The target is a plasmid stabilization protein from Sphingobacteriaceae.

Target sequence: MEFEIIWTKKALTTFNDRIEYLQIHFNEKEIFHFTQRVSKTLNTIKYNPLIFRKSQILNNVYNGLIIKQVSVIYRVKDDSNLIELLAFIDNRQKPNKRLS

Starting nanobody, numbered sequentially rather than by an antibody scheme: QVQLQESGGGLVQAGDSLRLSCAASGRISYAGAMGWFRQAPGKEREFVAGISGLDGSTHYADFVKGRFTISRDNVKNTVYLQMNSLKPEDTAVYYCAAGETDSSFTREEYLDYWGQGTQVTVSS

Co-folded model of the target and the binder:
């Protein structure tokens, strides 16, 4: 049974923040590239939720690489076959600030 | 915020085709989804078809695969449902729905916006 992906409000907000950054500084081609990379990573997580690096701080939380500059932080809820997207983060930030 | 307006419903004969349209009053999030649900008299509303905003992937309920096709025009903020080989059991009010994310958009509790519905009636 494949996992079901659920977006939290923080994940949506931080995703939209990245989209806004791309709208201001780049164009629709870069936005499309980014959304395709997001889709690819979420699909990987759906079928192999433990493939990415595990958080050293938060239980059952993982860091899924989207692009060099952006990762998605997600929690695996194995007992309900759910994956919660927690936030999209800037990989240049210090690790403990990304998950506080 | 976002208003959804369905059109294209009507009365047809079994075996006929119809194309439903749903226009959105503004842009749904790039992470969002749009789709169609239907409710026959005396039944609960059920998922028909959906399309993800991230990559344009489509999903169909088992009962409509092969007969219906969902598509989207991002310029017009419009989603379409092409319904072919219609059967009397397809008779229902068809609702357009949209969500700010594609979280489980086959389930109505994850959809944020709903149209008023358009009637499709398929006679024998």
């Amino acid at each position: 049974m494949e996992f079901e992906i659920i977006w939290t409000k923080k994940a949506l907000t931080t995703f939209n923040d990245r989209i806004e950054y791309l709208q201001i500084h780049f164009n629709e081609k870069e936005i499309f590239h980014f959304t395709q990379r997001v889709s690819k990573t979420l699909n990987t997580i759906k079928y192999n939720p433990l493939i990415f690096r595990k958080s050293q701080i938060l239980n059952n939380v993982y860091n899924g690489l989207i692009i060099k500059q952006v990762s998605v932080i997600y929690r695996v809820k194995d007992d309900s076959n759910l994956i919660e997207l927690l936030a999209f983060i800037d990989n240049r930030q210090k690790p403990n600030k990304r998950l506080s | 915020q976002v208003q959804l307006q369905e059109s294209g419903g009507g009365l047809v004969q079994a075996g006929d085709s119809l194309r439903l349209s749903c226009a959105a009053s503004g842009r749904i999030s790039y992470a969002g989804a749009m789709g169609w649900f239907r409710q026959a008299p005396g039944k609960e509303r059920e998922f028909v078809a959906g399309i993800s905003g991230l990559d344009g992937s489509t999903h169909y309920a088992d009962f409509v695969k092969g007969r219906f096709t969902i598509s989207r025009d991002n310029v017009k903020n419009t989603v379409y449902l092409q319904m072919n080989s219609l059967k009397p059991e397809d008779t229902a009010v068809y609702y357009c729905a949209a969500g700010e994310t594609d979280s489980s958009f086959t389930r109505e509790e994850y959809l944020d916006y709903w149209g008023q519905g358009t009637q499709v009636t398929v006679s024998s």

Every structure and every verdict on binding here comes from computation, not from measurement.

If Tyr30Leu were the only change to the starting nanobody, which is the working design for now, would predicted binding stay the same? No, it would decrease. In CDR1, Tyr30 packs against the target's Phe15, Ile19, Ile31 and Thr35 and hydrogen-bonds to its Glu28. Leucine is still hydrophobic but lacks both the broad ring and the hydroxyl, which may be why the mutant cannot be placed reliably on the target.

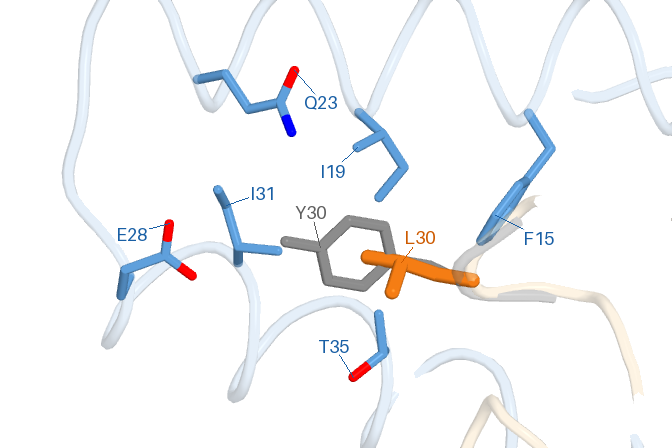
Tyr30Leu beside the target's Phe15, Ile19, Glu28, Ile31 and Thr35, with the old side chain gray, the new one orange and target residues blue. Dashes in these pictures mark polar contacts in a single prediction; the text follows the consensus of the predictions, so the two can differ.

Is the effect of Asp55Val on predicted affinity positive, negative or null? Strongly negative. Asp55, in CDR2, rests against the target's Ser39 and forms a hydrogen bond with it. Valine offers that hydroxyl only methyl groups, probably a poor match for a polar spot, and no convincing complex emerges.

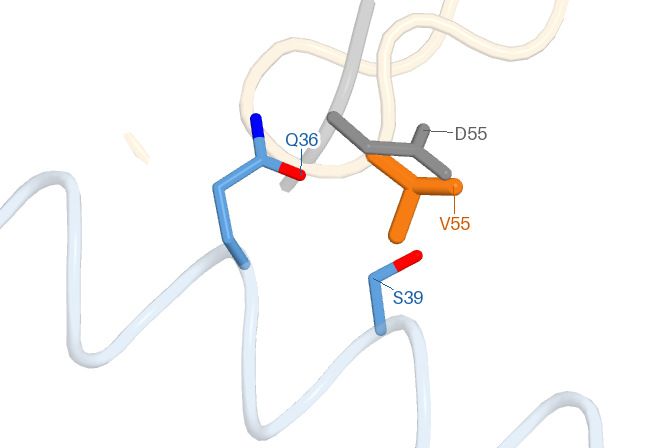
Asp55Val laid onto the working design's pose, near the target's Gln36 and Ser39.

Where does the Leu54Gln mutant stand relative to the working design in predicted binding? Far behind. Leu54, also in CDR2, lies against Phe15, Thr35 and Val38 on the target's helices, and its backbone hydrogen-bonds to Thr35. Glutamine would bring a polar amide into this largely hydrophobic patch, a likely reason the mutant's position on the target becomes uncertain.

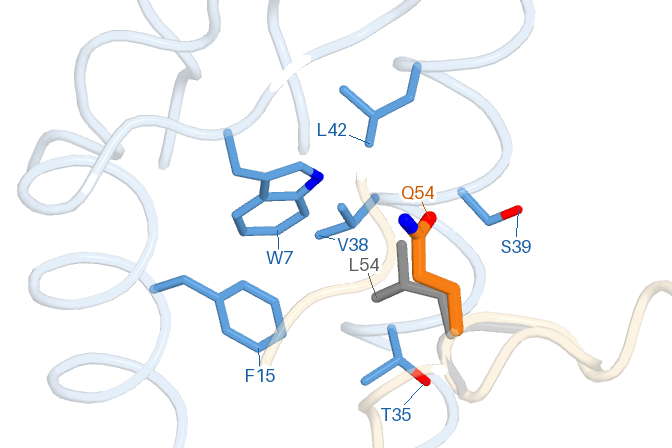
Leu54Gln laid onto the working design's pose, among the target's Phe15, Thr35 and Val38.

With Thr101Leu as the only difference from the working design, would predicted binding hold steady? No, it would fall sharply. Thr101, in CDR3, sits against the target's Trp7 and Leu12. Leucine might seem to suit such neighbors, yet the mutant has no dependable binding mode. The space may fit only a compact side chain.

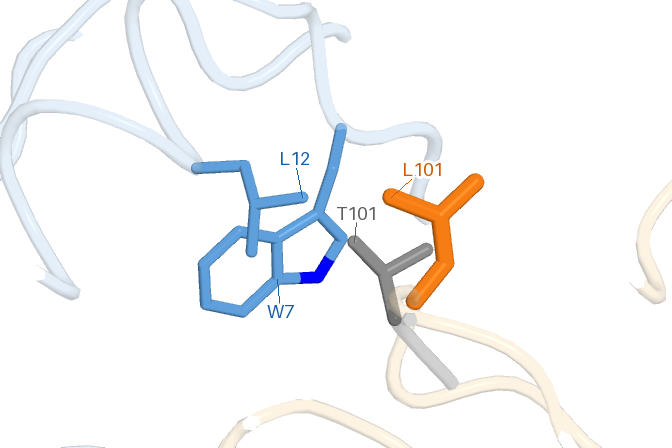
Thr101Leu next to the target's Trp7 and Leu12.

Does Tyr30Ser have a positive, negative or null effect on predicted affinity? A strongly negative one. Serine keeps a hydroxyl but is probably too short to reach the target's Glu28 or cover the Phe15, Ile19, Ile31 and Thr35 patch, and the modelled complex is unreliable. It costs more than leucine did, which suggests that hydrophobic bulk matters here.

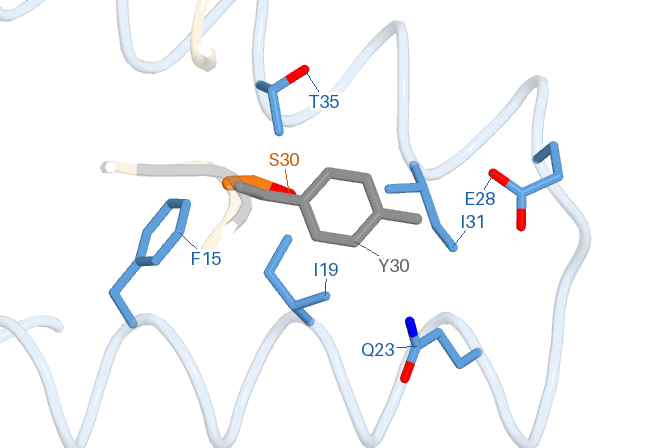
Tyr30Ser with the target's Phe15, Ile19, Glu28, Ile31 and Thr35.

How does Ala31Phe compare with the working design in predicted binding? It falls far behind. The methyl group of Ala31, in CDR1, tucks against the target's Trp7 and Phe15. There is probably no room for another ring between the partners, and the mutant finds no clear way to sit on the target.

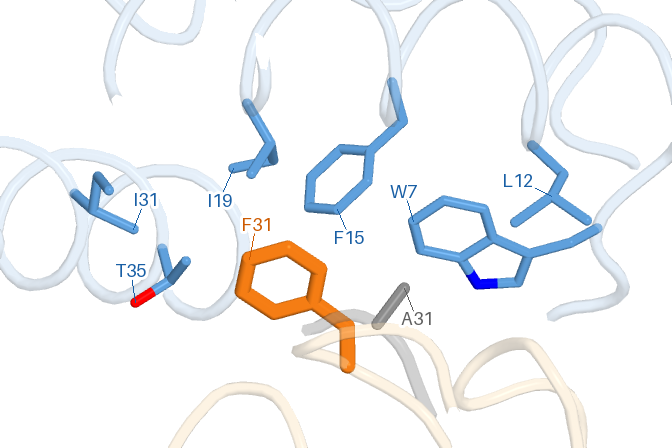
Ala31Phe near the target's Trp7, Leu12 and Phe15.

Would predicted binding be unchanged if Ser103Trp were the only mutation? No, it would decrease. Ser103, in CDR3, packs against the target's Ile6 and hydrogen-bonds to the backbone of its Trp7, whereas tryptophan makes no lasting contact. The nanobody's Ser104 also loses its hydrogen bond and packing with the target's Glu4, though Leu54 gains contact with the target's Ser39. The bulky ring seems to dislodge the loop from the target's strand.

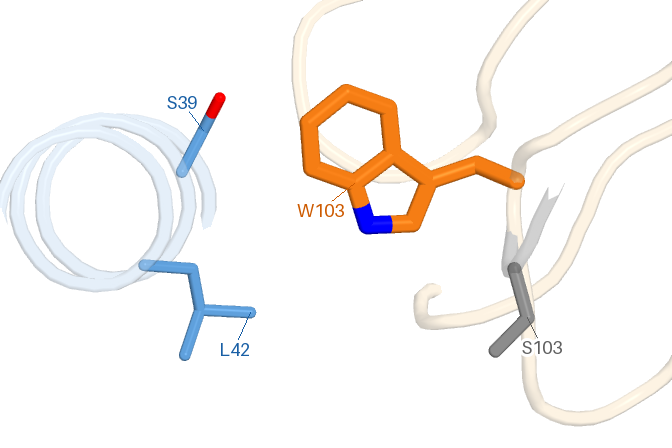
Ser103Trp with the working design laid onto the mutant's pose, and the target's Ser39 and Leu42 drawn.

Is Ala31Asp positive, negative or null for predicted affinity? Strongly negative, and no trustworthy complex is found. Aspartate would press a charge against the target's Trp7 and Phe15, where alanine offers a simple methyl. Together with the phenylalanine result, this suggests that position 31 needs to be both small and nonpolar.

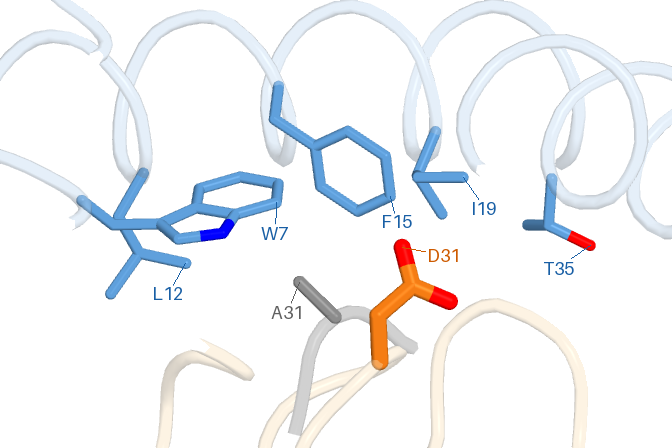
Ala31Asp laid onto the working design's pose, beside the target's Trp7 and Phe15.

Where does Leu54Ile place against the working design in predicted binding? Far behind. Isoleucine is as large and as hydrophobic as leucine but branches closer to the backbone, and that change is enough to leave the binding mode unresolved. The target's Phe15, Thr35 and Val38 appear to select for shape as well as hydrophobicity.

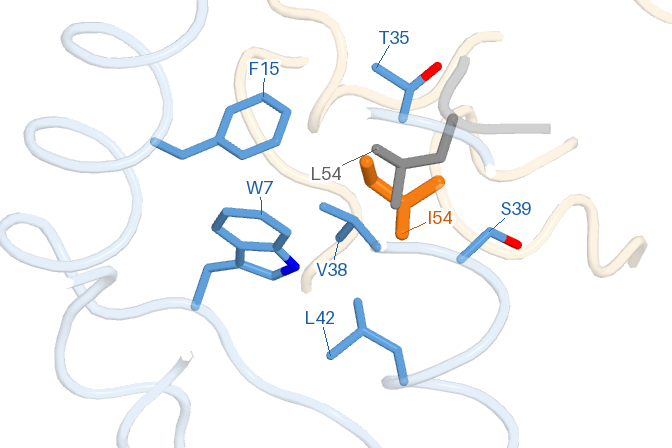
Leu54Ile among the target's Phe15, Thr35, Val38 and Leu42.

If Asp55Thr were the only difference, would predicted binding remain the same? Yes, roughly, so the working design stays as it is. Threonine only grazes the target's Ser39, without aspartate's hydrogen bond. Also gone are the nanobody's Leu54 backbone bond to target Thr35, and its Ser104 packing and Arg107 salt bridge with target Glu4, so these contacts look dispensable. Since the similarly shaped valine fared so much worse, polarity may matter more at position 55 than any particular bond.

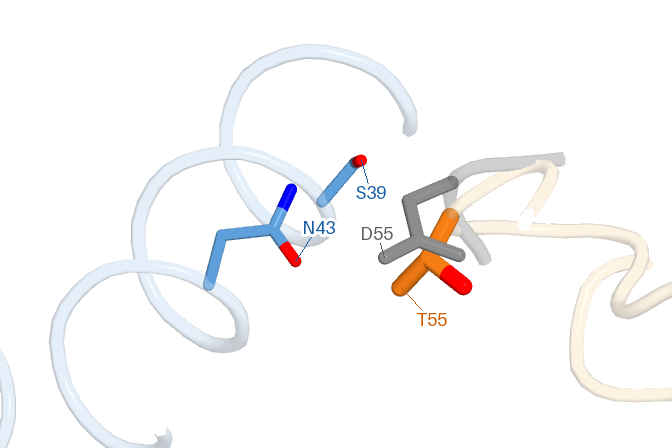
Asp55Thr with the working design laid onto the mutant's pose, near the target's Ser39 and Asn43.

Is the effect of Tyr110Met on predicted affinity positive, negative or null? Positive, and the mutant becomes the working design. Tyr110, in CDR3, packs against the target's Ile6, while methionine has no persistent contact. The nanobody's Ser103 moves its hydrogen bond from the backbone of target Trp7 to that of Ile5 and stops packing on Ile6, and Ser104 stops packing on target Glu4. With more contacts lost than gained, the interface does not explain the improvement.

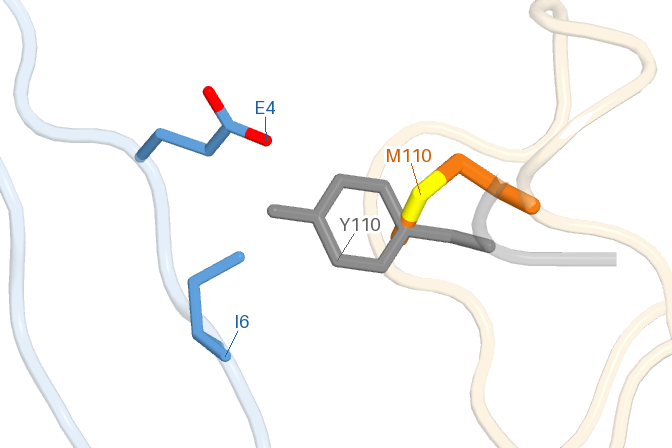
Tyr110Met near the target's Glu4 and Ile6.

Where does Glu100Trp stand in predicted binding relative to the working design, which now carries Tyr110Met? Behind it. Glu100, in CDR3, just brushes the target's Leu12, and tryptophan packs properly against it. That added contact does not account for the decline. The large ring, or the loss of the charge, may unsettle the loop.

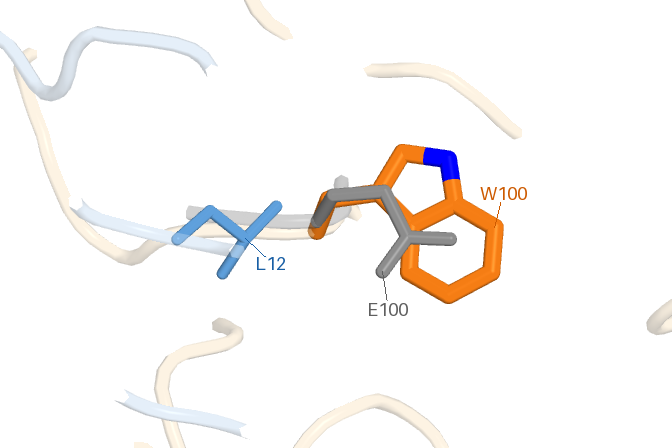
Glu100Trp beside the target's Leu12.

If Ser104Arg were added to the working design, would predicted binding stay the same? No, it would increase, and the mutation is carried forward. Ser104, in CDR3, only hydrogen-bonds to the target's Glu4. Arginine forms a salt bridge with it and packs along both Glu4 and Ile6, so its charged tip and long stem each find a suitable partner, the likely source of the gain.

Elsewhere, the nanobody's Leu54 now packs on target Trp7, Asp102 hydrogen-bonds to the same residue, and Ser103 regains its packing on target Ile6. In exchange, Leu54 gives up its backbone bond to target Thr35, and Asp55 loses its hold on target Ser39.

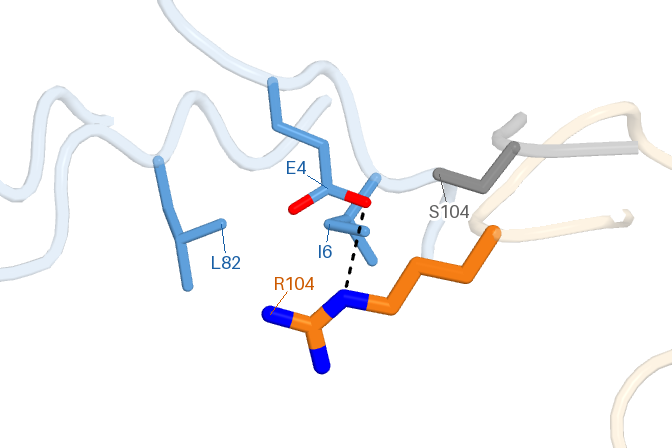
Ser104Arg with the target's Glu4, Ile6 and Leu82.

Is Ser103Pro positive, negative or null for the predicted affinity of the working design, now Ser104Arg/Tyr110Met? Strongly negative. In this design Ser103 packs on the target's Ile6 and hydrogen-bonds to the backbone of its Trp7. Proline has neither a hydroxyl nor a backbone NH to donate, and it stiffens the loop. It probably cannot pair with the strand, and the mutant has no credible placement.

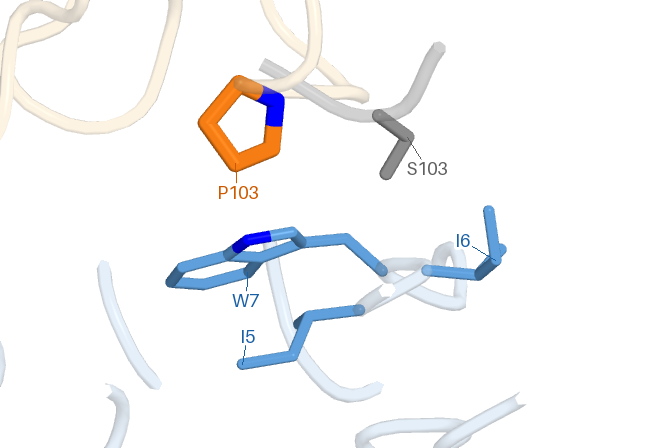
Ser103Pro laid onto the working design's pose, along the target's Ile5, Ile6 and Trp7.

How does Leu54Phe rank against the working design in predicted binding? Far behind. Leucine here touches the target's Trp7, Phe15, Thr35 and Val38. Phenylalanine keeps the last three and reaches Ser39 and Leu42, but loses Trp7. Touching more residues evidently need not mean a better fit, and the ring may be too large to settle where leucine does.

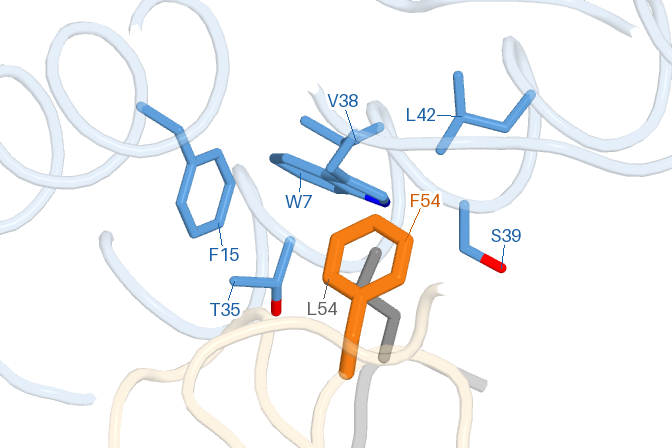
Leu54Phe among the target's Trp7, Phe15, Thr35, Val38, Ser39 and Leu42.

Would predicted binding hold if Leu54Pro were the only change to the working design? No, it would drop steeply. Proline retains contact with the target's Thr35 alone, leaving Trp7, Phe15 and Val38 behind, and it may also distort CDR2. Taken with glutamine, isoleucine and phenylalanine, it suggests a site closely matched to leucine's length, branching and nonpolar character.

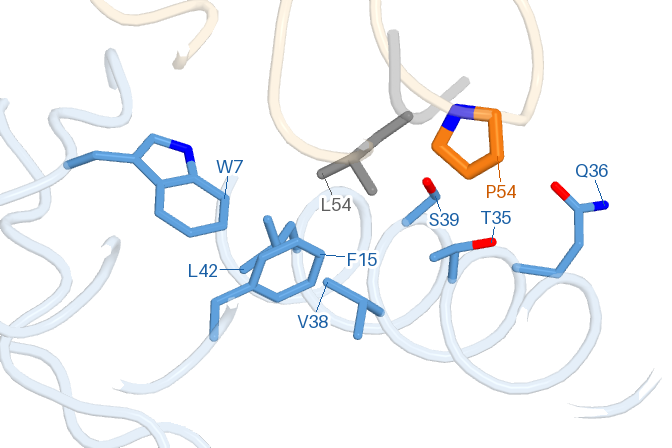
Leu54Pro with the target's Trp7, Phe15, Thr35 and Val38.

On the Ser104Arg/Tyr110Met working design, is the effect of Tyr30Ser on predicted affinity positive, negative or null? Strongly negative, as it was on the starting nanobody. This time the mutant can be placed on the target, and serine touches only Phe15. The packing against Ile19, Ile31 and Thr35 and the hydrogen bond to Glu28 all disappear, and the CDR3 mutations do not make up for them.

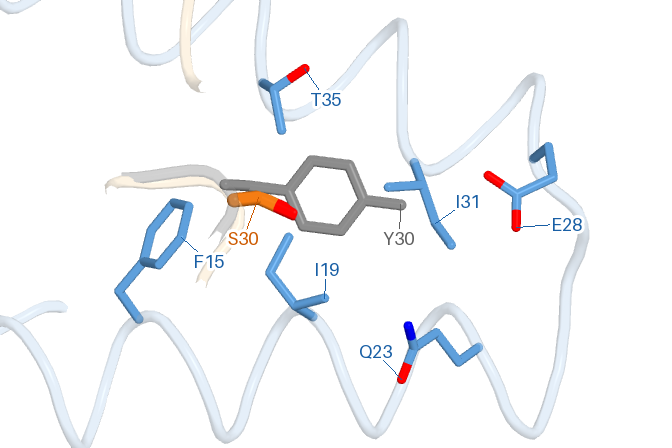
Tyr30Ser in the Ser104Arg/Tyr110Met background, near the target's Phe15, Ile19, Glu28, Ile31 and Thr35.

Where does Gly53Phe stand relative to the working design in predicted binding? Ahead, and it joins the working design. Neither glycine nor phenylalanine at this CDR2 position makes a stable contact with the target, so direct contacts do not explain the gain. The mutation may act through the shape of the loop: its neighbor Leu54 now packs on the target's Thr35, Val38 and Ser39, rather than Trp7, Phe15, Thr35 and Val38.

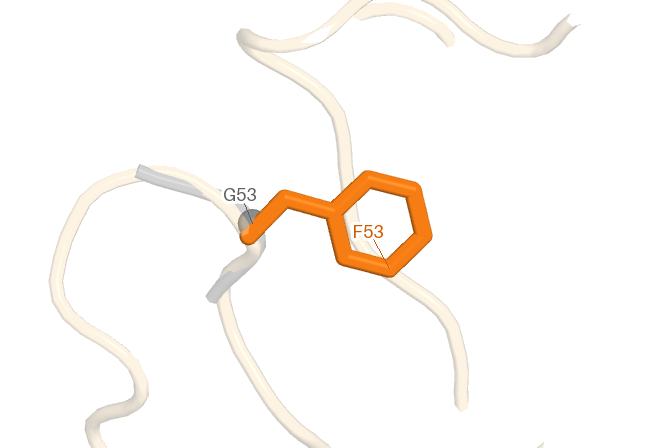
Gly53Phe, with no target residue close enough to be drawn.

The best design overall is Gly53Phe/Ser104Arg/Tyr110Met, which is predicted to bind far better than the starting nanobody and has a confidently modelled interface.

Final sequence: QVQLQESGGGLVQAGDSLRLSCAASGRISYAGAMGWFRQAPGKEREFVAGISFLDGSTHYADFVKGRFTISRDNVKNTVYLQMNSLKPEDTAVYYCAAGETDSRFTREEMLDYWGQGTQVTVSS

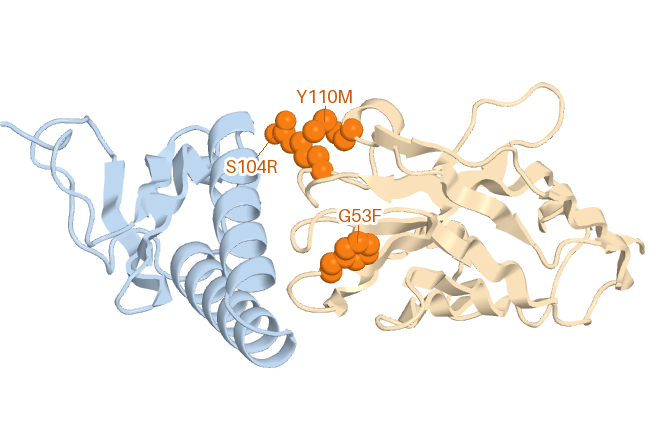
The whole final complex, with the target pale blue, the nanobody pale orange and the side chains that differ from the start as orange spheres.

The predictions favor a binder that covers the hydrophobic face of the target's helices and also follows the strand from Glu4 to Trp7. On the helices, they favor tyrosine at nanobody position 30, with its ring over Phe15, Ile19, Ile31 and Thr35 and its hydroxyl at Glu28. Position 31 does best with a small, nonpolar alanine against Trp7 and Phe15, and position 54 with leucine against Thr35 and Val38. The nanobody's Ser29 adds a hydrogen bond to target Asn16, though it was never varied.

Toward the strand, the predictions favor a compact threonine at 101 against the target's Trp7 and Leu12, serine at 103 to bond with the backbone of Trp7, and a long, positive arginine at 104 to pair with Glu4 and lie along Ile6. The nanobody's Asp102, also never varied, hydrogen-bonds to Trp7. Phenylalanine at 53 and methionine at 110 are favored without steady target contacts, and position 55 accepts the polar aspartate or threonine.

The predictions weigh against shrinking Tyr30, adding bulk or charge at 31, replacing Leu54 even with a close relative, and placing valine at 55, tryptophan at 100, leucine at 101, or tryptophan or proline at 103. On this target they reward a close fit of shape and charge more than added hydrophobic bulk at the interface.